The binder covered a surface of a histidine kinase domain-containing protein from Cyanophyceae, where the exposed edge of a β-sheet runs alongside a helix. In the starting model, the first strand of this 91-residue minibinder paired with the sheet edge, and its first helix lay against the largely nonpolar groove beside it. All structures and binding outcomes described here were computed, and none was measured.

Target sequence: MYRLHQSGYCKRTHLICEISGTPYALPPETENILLRIGQEAFTNAIKYARANEIRIDLVYESTLCSLRVKDNGQGFEANDTTLKQGFGLLGMTKRAKRIGGKLSIQSHLGQGTEIIVSVHREMTV

Starting binder: MEIKIRIPPPGVDKIEVELDDKNGKLIVTELIVDDEETKEEIKKAVKFIWDLIPDPIKELFGKDPVLEQSISRDPEEDIRDIYIKVTPKKQ

## Design 1: position 10

Pro10→Lys came out ahead in the prediction and gave the new working design. Neither residue made a steady contact with the target, but the binder's first strand shifted register: its Lys4 now paired with target Leu15 and Cys17 instead of Cys17 and Ile19, and its Met1 gained a backbone hydrogen bond to target Lys11. Removing the rigid proline may have allowed this shift.

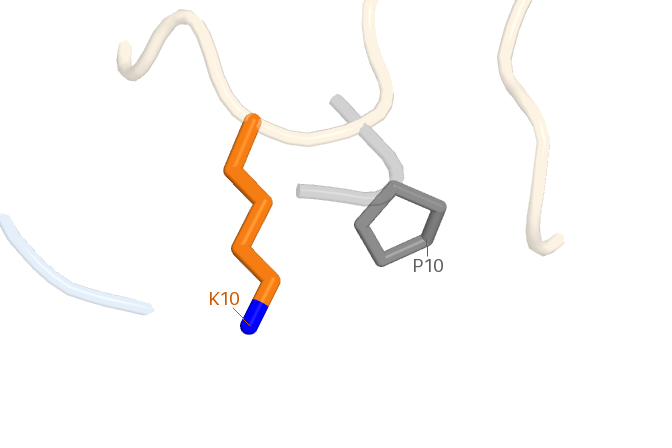
Pro10→Lys, with no target residue near enough to draw; close-ups show old side chains in gray, new ones in orange and target residues in blue. Only one of the repeated predictions is pictured each time, with dashes for its possible hydrogen bonds; some don't hold up in repeat predictions, and the text doesn't count them.

## Design 2: positions 7, 45 and 49

With Ile7→Thr, Ala45→Val and Ile49→Thr, computed binding went down sharply. Val45 lost alanine's contact with target Tyr60, Thr49 kept only Cys17 of the three target residues that isoleucine had touched, and Thr7 made no steady contact. Crowding at 45 or a hydroxyl in the nonpolar groove could have been responsible.

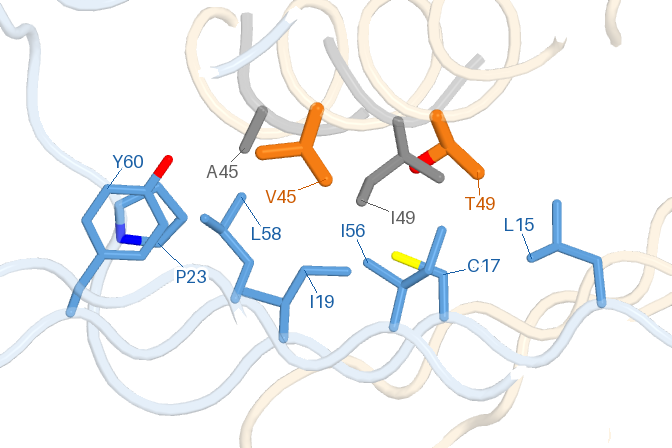
Ala45→Val and Ile49→Thr among target Cys17, Ile19, Pro23, Leu58 and Tyr60.

## Design 3: positions 1, 8 and 42

Met1→Ile, Pro8→Phe and Ile42→Val were together predicted to diminish binding. Ile1 lost the backbone bond to target Lys11, while Val42 still met target Pro23. Phe8 reached target Glu18 and Ser20 and made a backbone bond to Ile19, gains that apparently did not offset the losses.

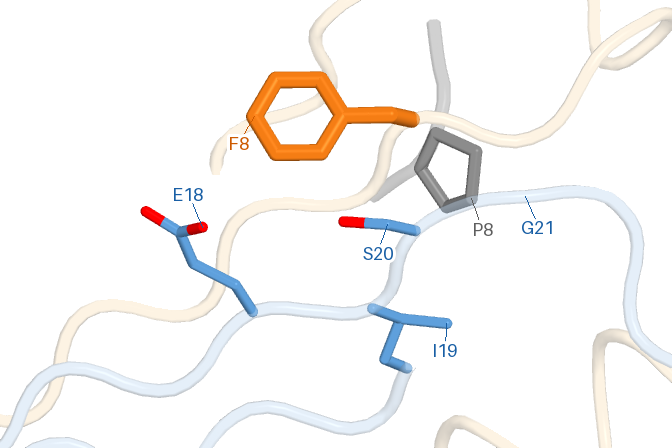
Pro8→Phe beside target Glu18, Ile19, Ser20 and Gly21.

## Design 4: position 52

Leu52→Thr was predicted to be neutral, and leucine was kept. Threonine retained target Gly38 and Ile56 but no longer reached Phe42 or Leu67, suggesting that this site did not need to be filled completely.

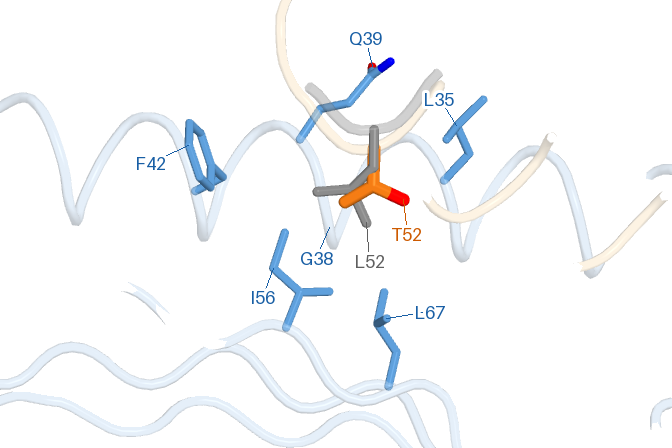
Leu52→Thr near target Gly38, Phe42, Ile56 and Leu67.

## Design 5: positions 2, 4 and 56

The combination of Glu2→Asp, Lys4→Arg and Pro56→Arg came out behind in the prediction. Arg56 gained a contact with target Tyr2, and the binder's strand slid back toward its starting register, with Arg4 bonding to the backbone of target Cys17 and Ile19. That slip may have been the cost, though no single change could be blamed.

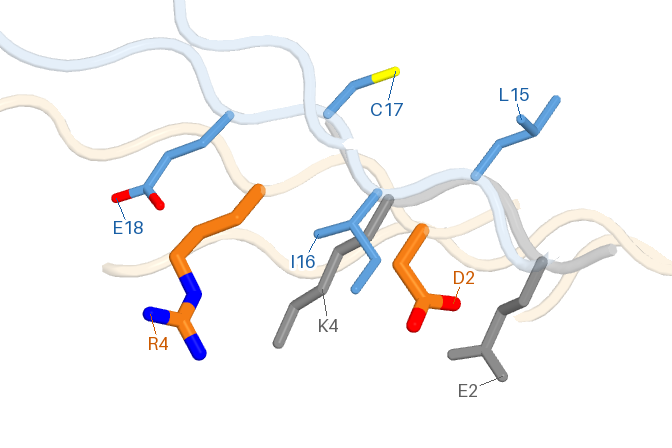
Glu2→Asp and Lys4→Arg along target Leu15, Ile16, Cys17 and Glu18.

## Design 6: position 57

Ile57→Val left computed binding essentially level and was not adopted. The shorter side chain lost its packing against target Ile46 and only grazed Phe42, so this peripheral contact seemed to contribute little.

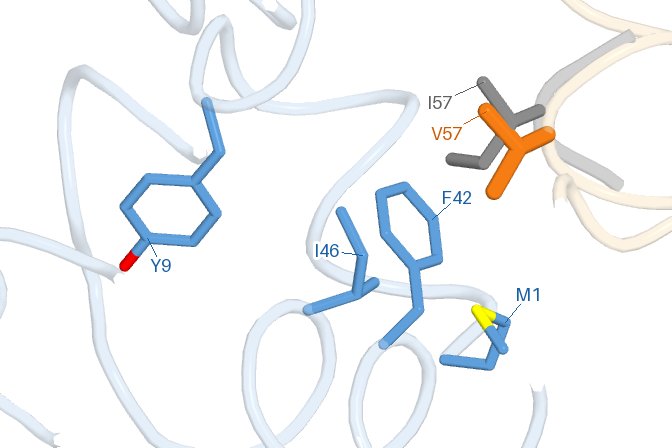
Ile57→Val near target Phe42 and Ile46.

## Design 7: positions 51, 53 and 57

Asp51→Glu, Ile53→Thr and Ile57→Val were jointly predicted to be deleterious. Glu51 preserved aspartate's contacts, but Thr53 traded target Leu15 for Phe42, and the binder's Leu52 lost target Phe42 and Ile56. Since Val57 alone had been tolerated, suspicion fell on the other changes, particularly the polar threonine among nonpolar neighbours.

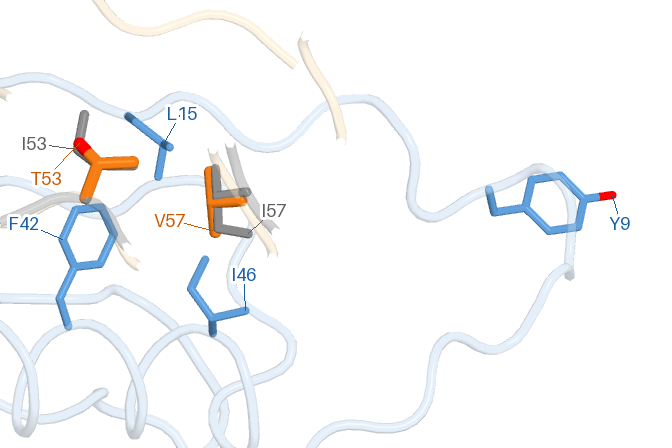
Ile53→Thr and Ile57→Val with target Tyr9, Leu15, Phe42 and Ile46.

## Design 8: positions 3, 6 and 41

Ile3→Tyr, Arg6→Tyr and Glu41→Ile were predicted to diminish binding greatly. The complex could not be modelled reliably, so the new contacts were unknown. Previously, Ile3 had rested on target Leu15, Arg6 had paired with the sheet edge, and Glu41 had lain against target Pro23, Tyr24 and Ala25. Disturbing any of these could have mattered.

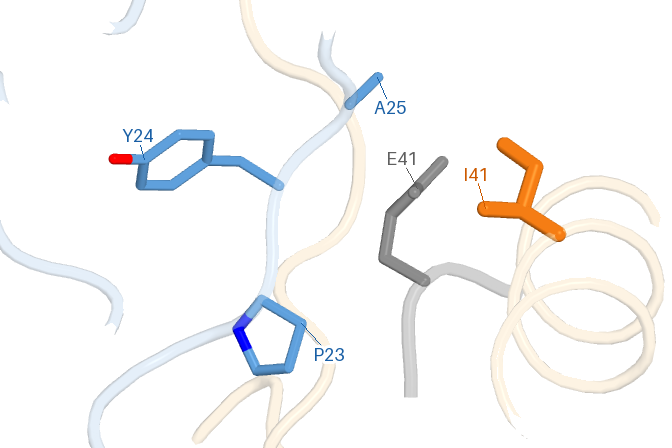
Glu41→Ile, laid onto the working design's pose, beside target Pro23, Tyr24 and Ala25.

## Design 9: positions 2, 7 and 8

After Glu2→Ala, Ile7→His and Pro8→Leu, computed binding went down. Leu8 lost proline's contact with target Ile19, and His7 only brushed target Ser20 and Gly21. Ala2 bonded to both Leu15 and Cys17 of the target as the strand returned toward its starting register, echoing design 5.

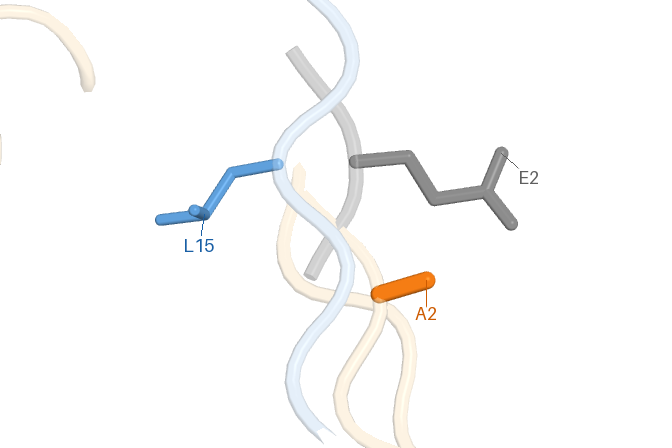
Glu2→Ala next to target Leu15.

## Design 10: positions 44, 45 and 48

Lys44→Met, Ala45→Leu and Phe48→Tyr came out far behind in the prediction. Methionine could not keep the salt bridge to target Glu31, and Leu45 lost target Tyr60. Phenylalanine had nestled among target Leu34, Leu35, Leu58 and Leu67, whereas tyrosine merely skimmed Glu31 and Leu35. A hydroxyl is costly to bury among leucines, although the larger residue at 45 may also have displaced the ring.

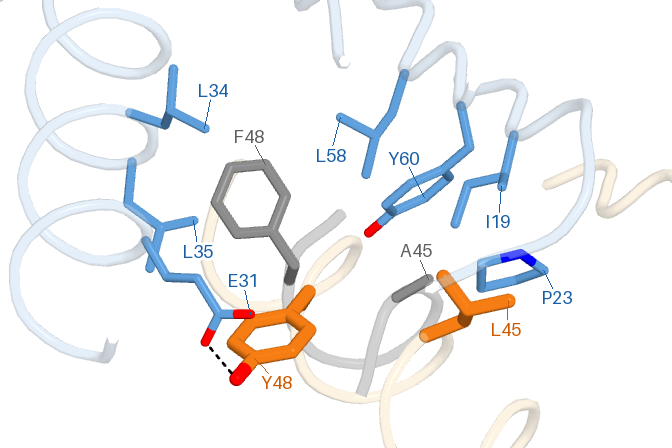
Ala45→Leu and Phe48→Tyr with target Ile19, Pro23, Glu31, Leu34, Leu35, Leu58 and Tyr60.

## Design 11: position 45

Ala45→Val alone was predicted to be strongly deleterious. Valine kept target Ile19, Pro23 and Tyr60 and added Leu58, yet the binder's Met1 and Ile3 lost their earlier contacts. The site probably had room for little more than a methyl group, and valine's branched side chain also suits helices less well. This change could by itself have accounted for design 2.

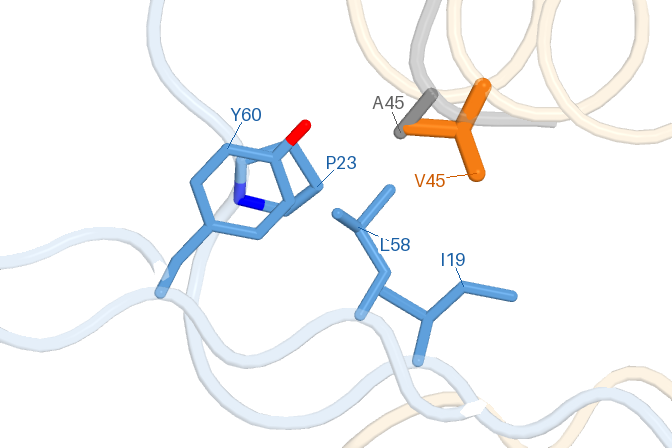
Ala45→Val among target Ile19, Pro23, Leu58 and Tyr60.

## Design 12: positions 42, 61 and 91

Ile42→Val, Phe61→Leu and Gln91→Asn were predicted to boost binding, and all were carried into the working design. Val42 touched target Pro23 as isoleucine had, and positions 61 and 91 had no steady target contact before or after. Elsewhere, the binder's Glu2 gained target His14 and its Ile53 gained target Phe42. The effect was possibly indirect and could not be assigned to one change; Val42 had also appeared in the weaker-ranked design 3.

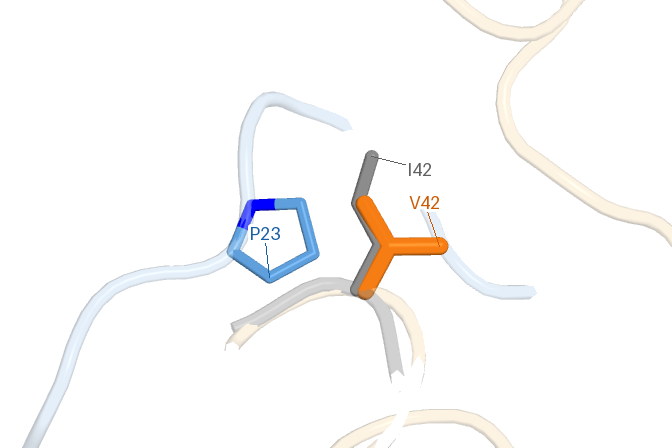
Ile42→Val against target Pro23.

## Design 13: position 38

Thr38→Ile made no appreciable difference to computed binding and was set aside. Isoleucine turned a glancing contact with target Thr22 into firmer packing, but this loop site at the rim apparently offered little reward.

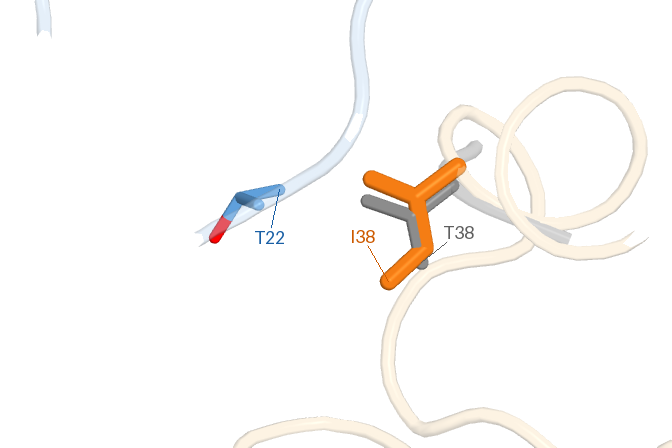
Thr38→Ile beside target Thr22.

## Design 14: positions 49, 51 and 60

Ile49→Val, Asp51→Ala and Leu60→Ile came out even in the prediction and were not retained. Val49 still met target Cys17, Ile19 and Leu58, and Ile60 picked up target Cys10. Ala51 lost target Leu35 but kept the hydrogen bond to Gln39, which used the binder's backbone and so needed no acidic side chain.

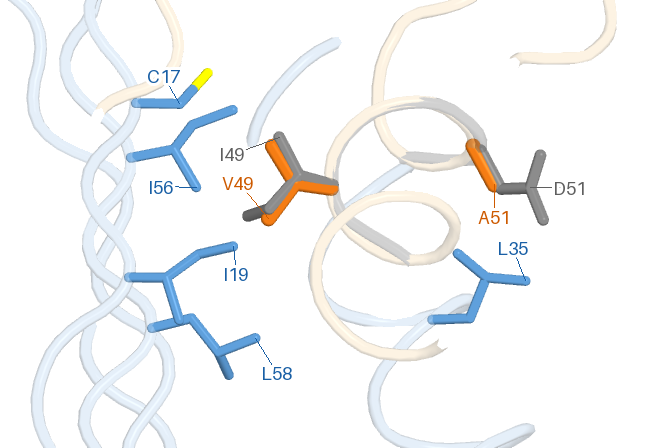
Ile49→Val and Asp51→Ala with target Cys17, Ile19, Leu35, Ile56 and Leu58.

## Design 15: positions 3, 48 and 54

Computed binding went down steeply with Ile3→Phe, Phe48→Met and Pro54→Glu. Phe3 stayed on target Leu15, but Met48 left the leucine pocket for target Glu31, and Glu54 lost proline's packing against target Phe42. As in design 10, the vacated pocket was a plausible cause, though it was not tested separately.

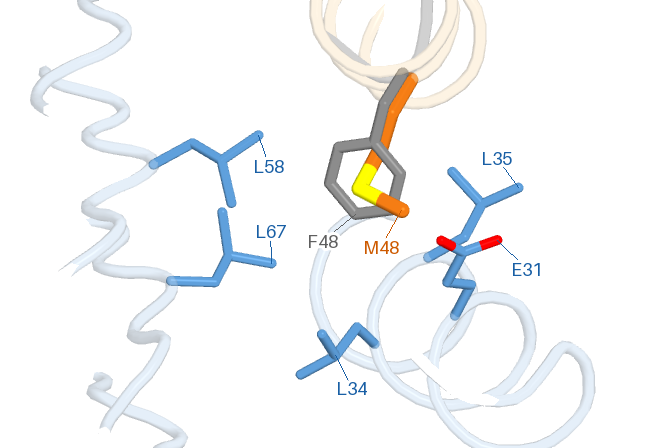
Phe48→Met near target Glu31, Leu34, Leu35, Leu58 and Leu67.

## Design 16: position 4

Lys4→Asp was predicted to be neutral, and lysine stayed. Both residues bonded to target Leu15 and Cys17 through the backbone, which probably explained why reversing the charge mattered so little.

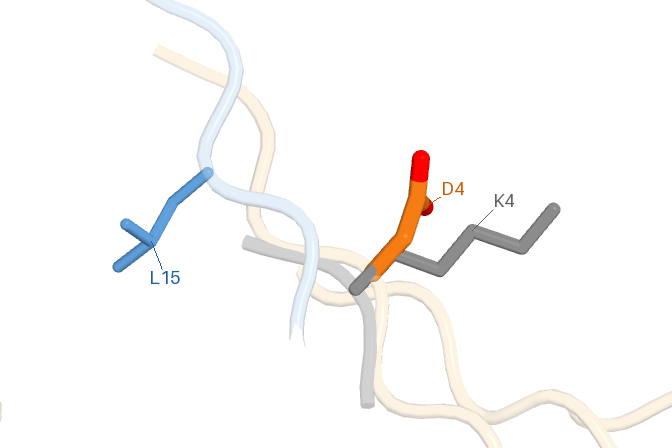
Lys4→Asp beside target Leu15.

## The resulting binder

Design 12 was the best overall. Carrying Pro10→Lys, Ile42→Val, Phe61→Leu and Gln91→Asn, it came out far ahead of the start in the prediction, with a confidently modelled interface.

Final binder: MEIKIRIPPKGVDKIEVELDDKNGKLIVTELIVDDEETKEEVKKAVKFIWDLIPDPIKELLGKDPVLEQSISRDPEEDIRDIYIKVTPKKN

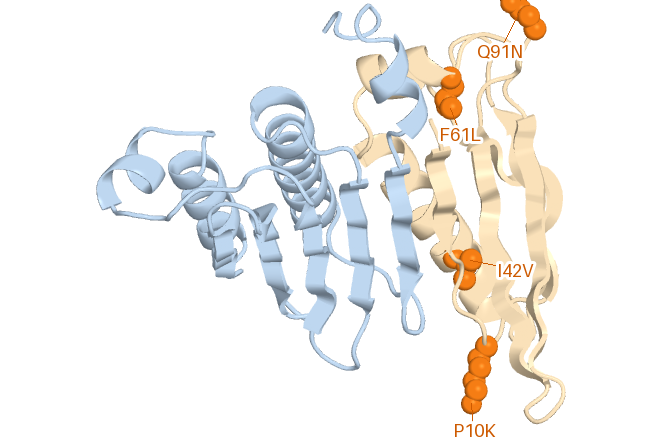
The final complex, with the target in pale blue, the binder in pale orange and side chains that differ from the start as orange spheres.

The predictions favored a binder whose residues 1, 2, 4 and 6 paired by backbone hydrogen bonds with the target edge from Lys11 to Ile19. Designs that slipped toward the starting register fared worse, while position 4 accepted either charge. Both improvements appeared to act indirectly, so residues outside the interface also deserved attention.

In the binder's helix, the clearest preference was for a small residue, alanine, at 45, facing target Ile19, Pro23 and Tyr60. Evidence from combined changes also favored Phe48 in the leucine pocket, an aliphatic side chain at 49, Lys44 opposite target Glu31, and nonpolar Ile53 and Pro54 against target Phe42. Positions 38, 51, 52 and 57 were more forgiving. The predictions argued chiefly against added bulk at 45 and, less directly, against replacing Phe48 or putting polar groups at 49, 53 and 54.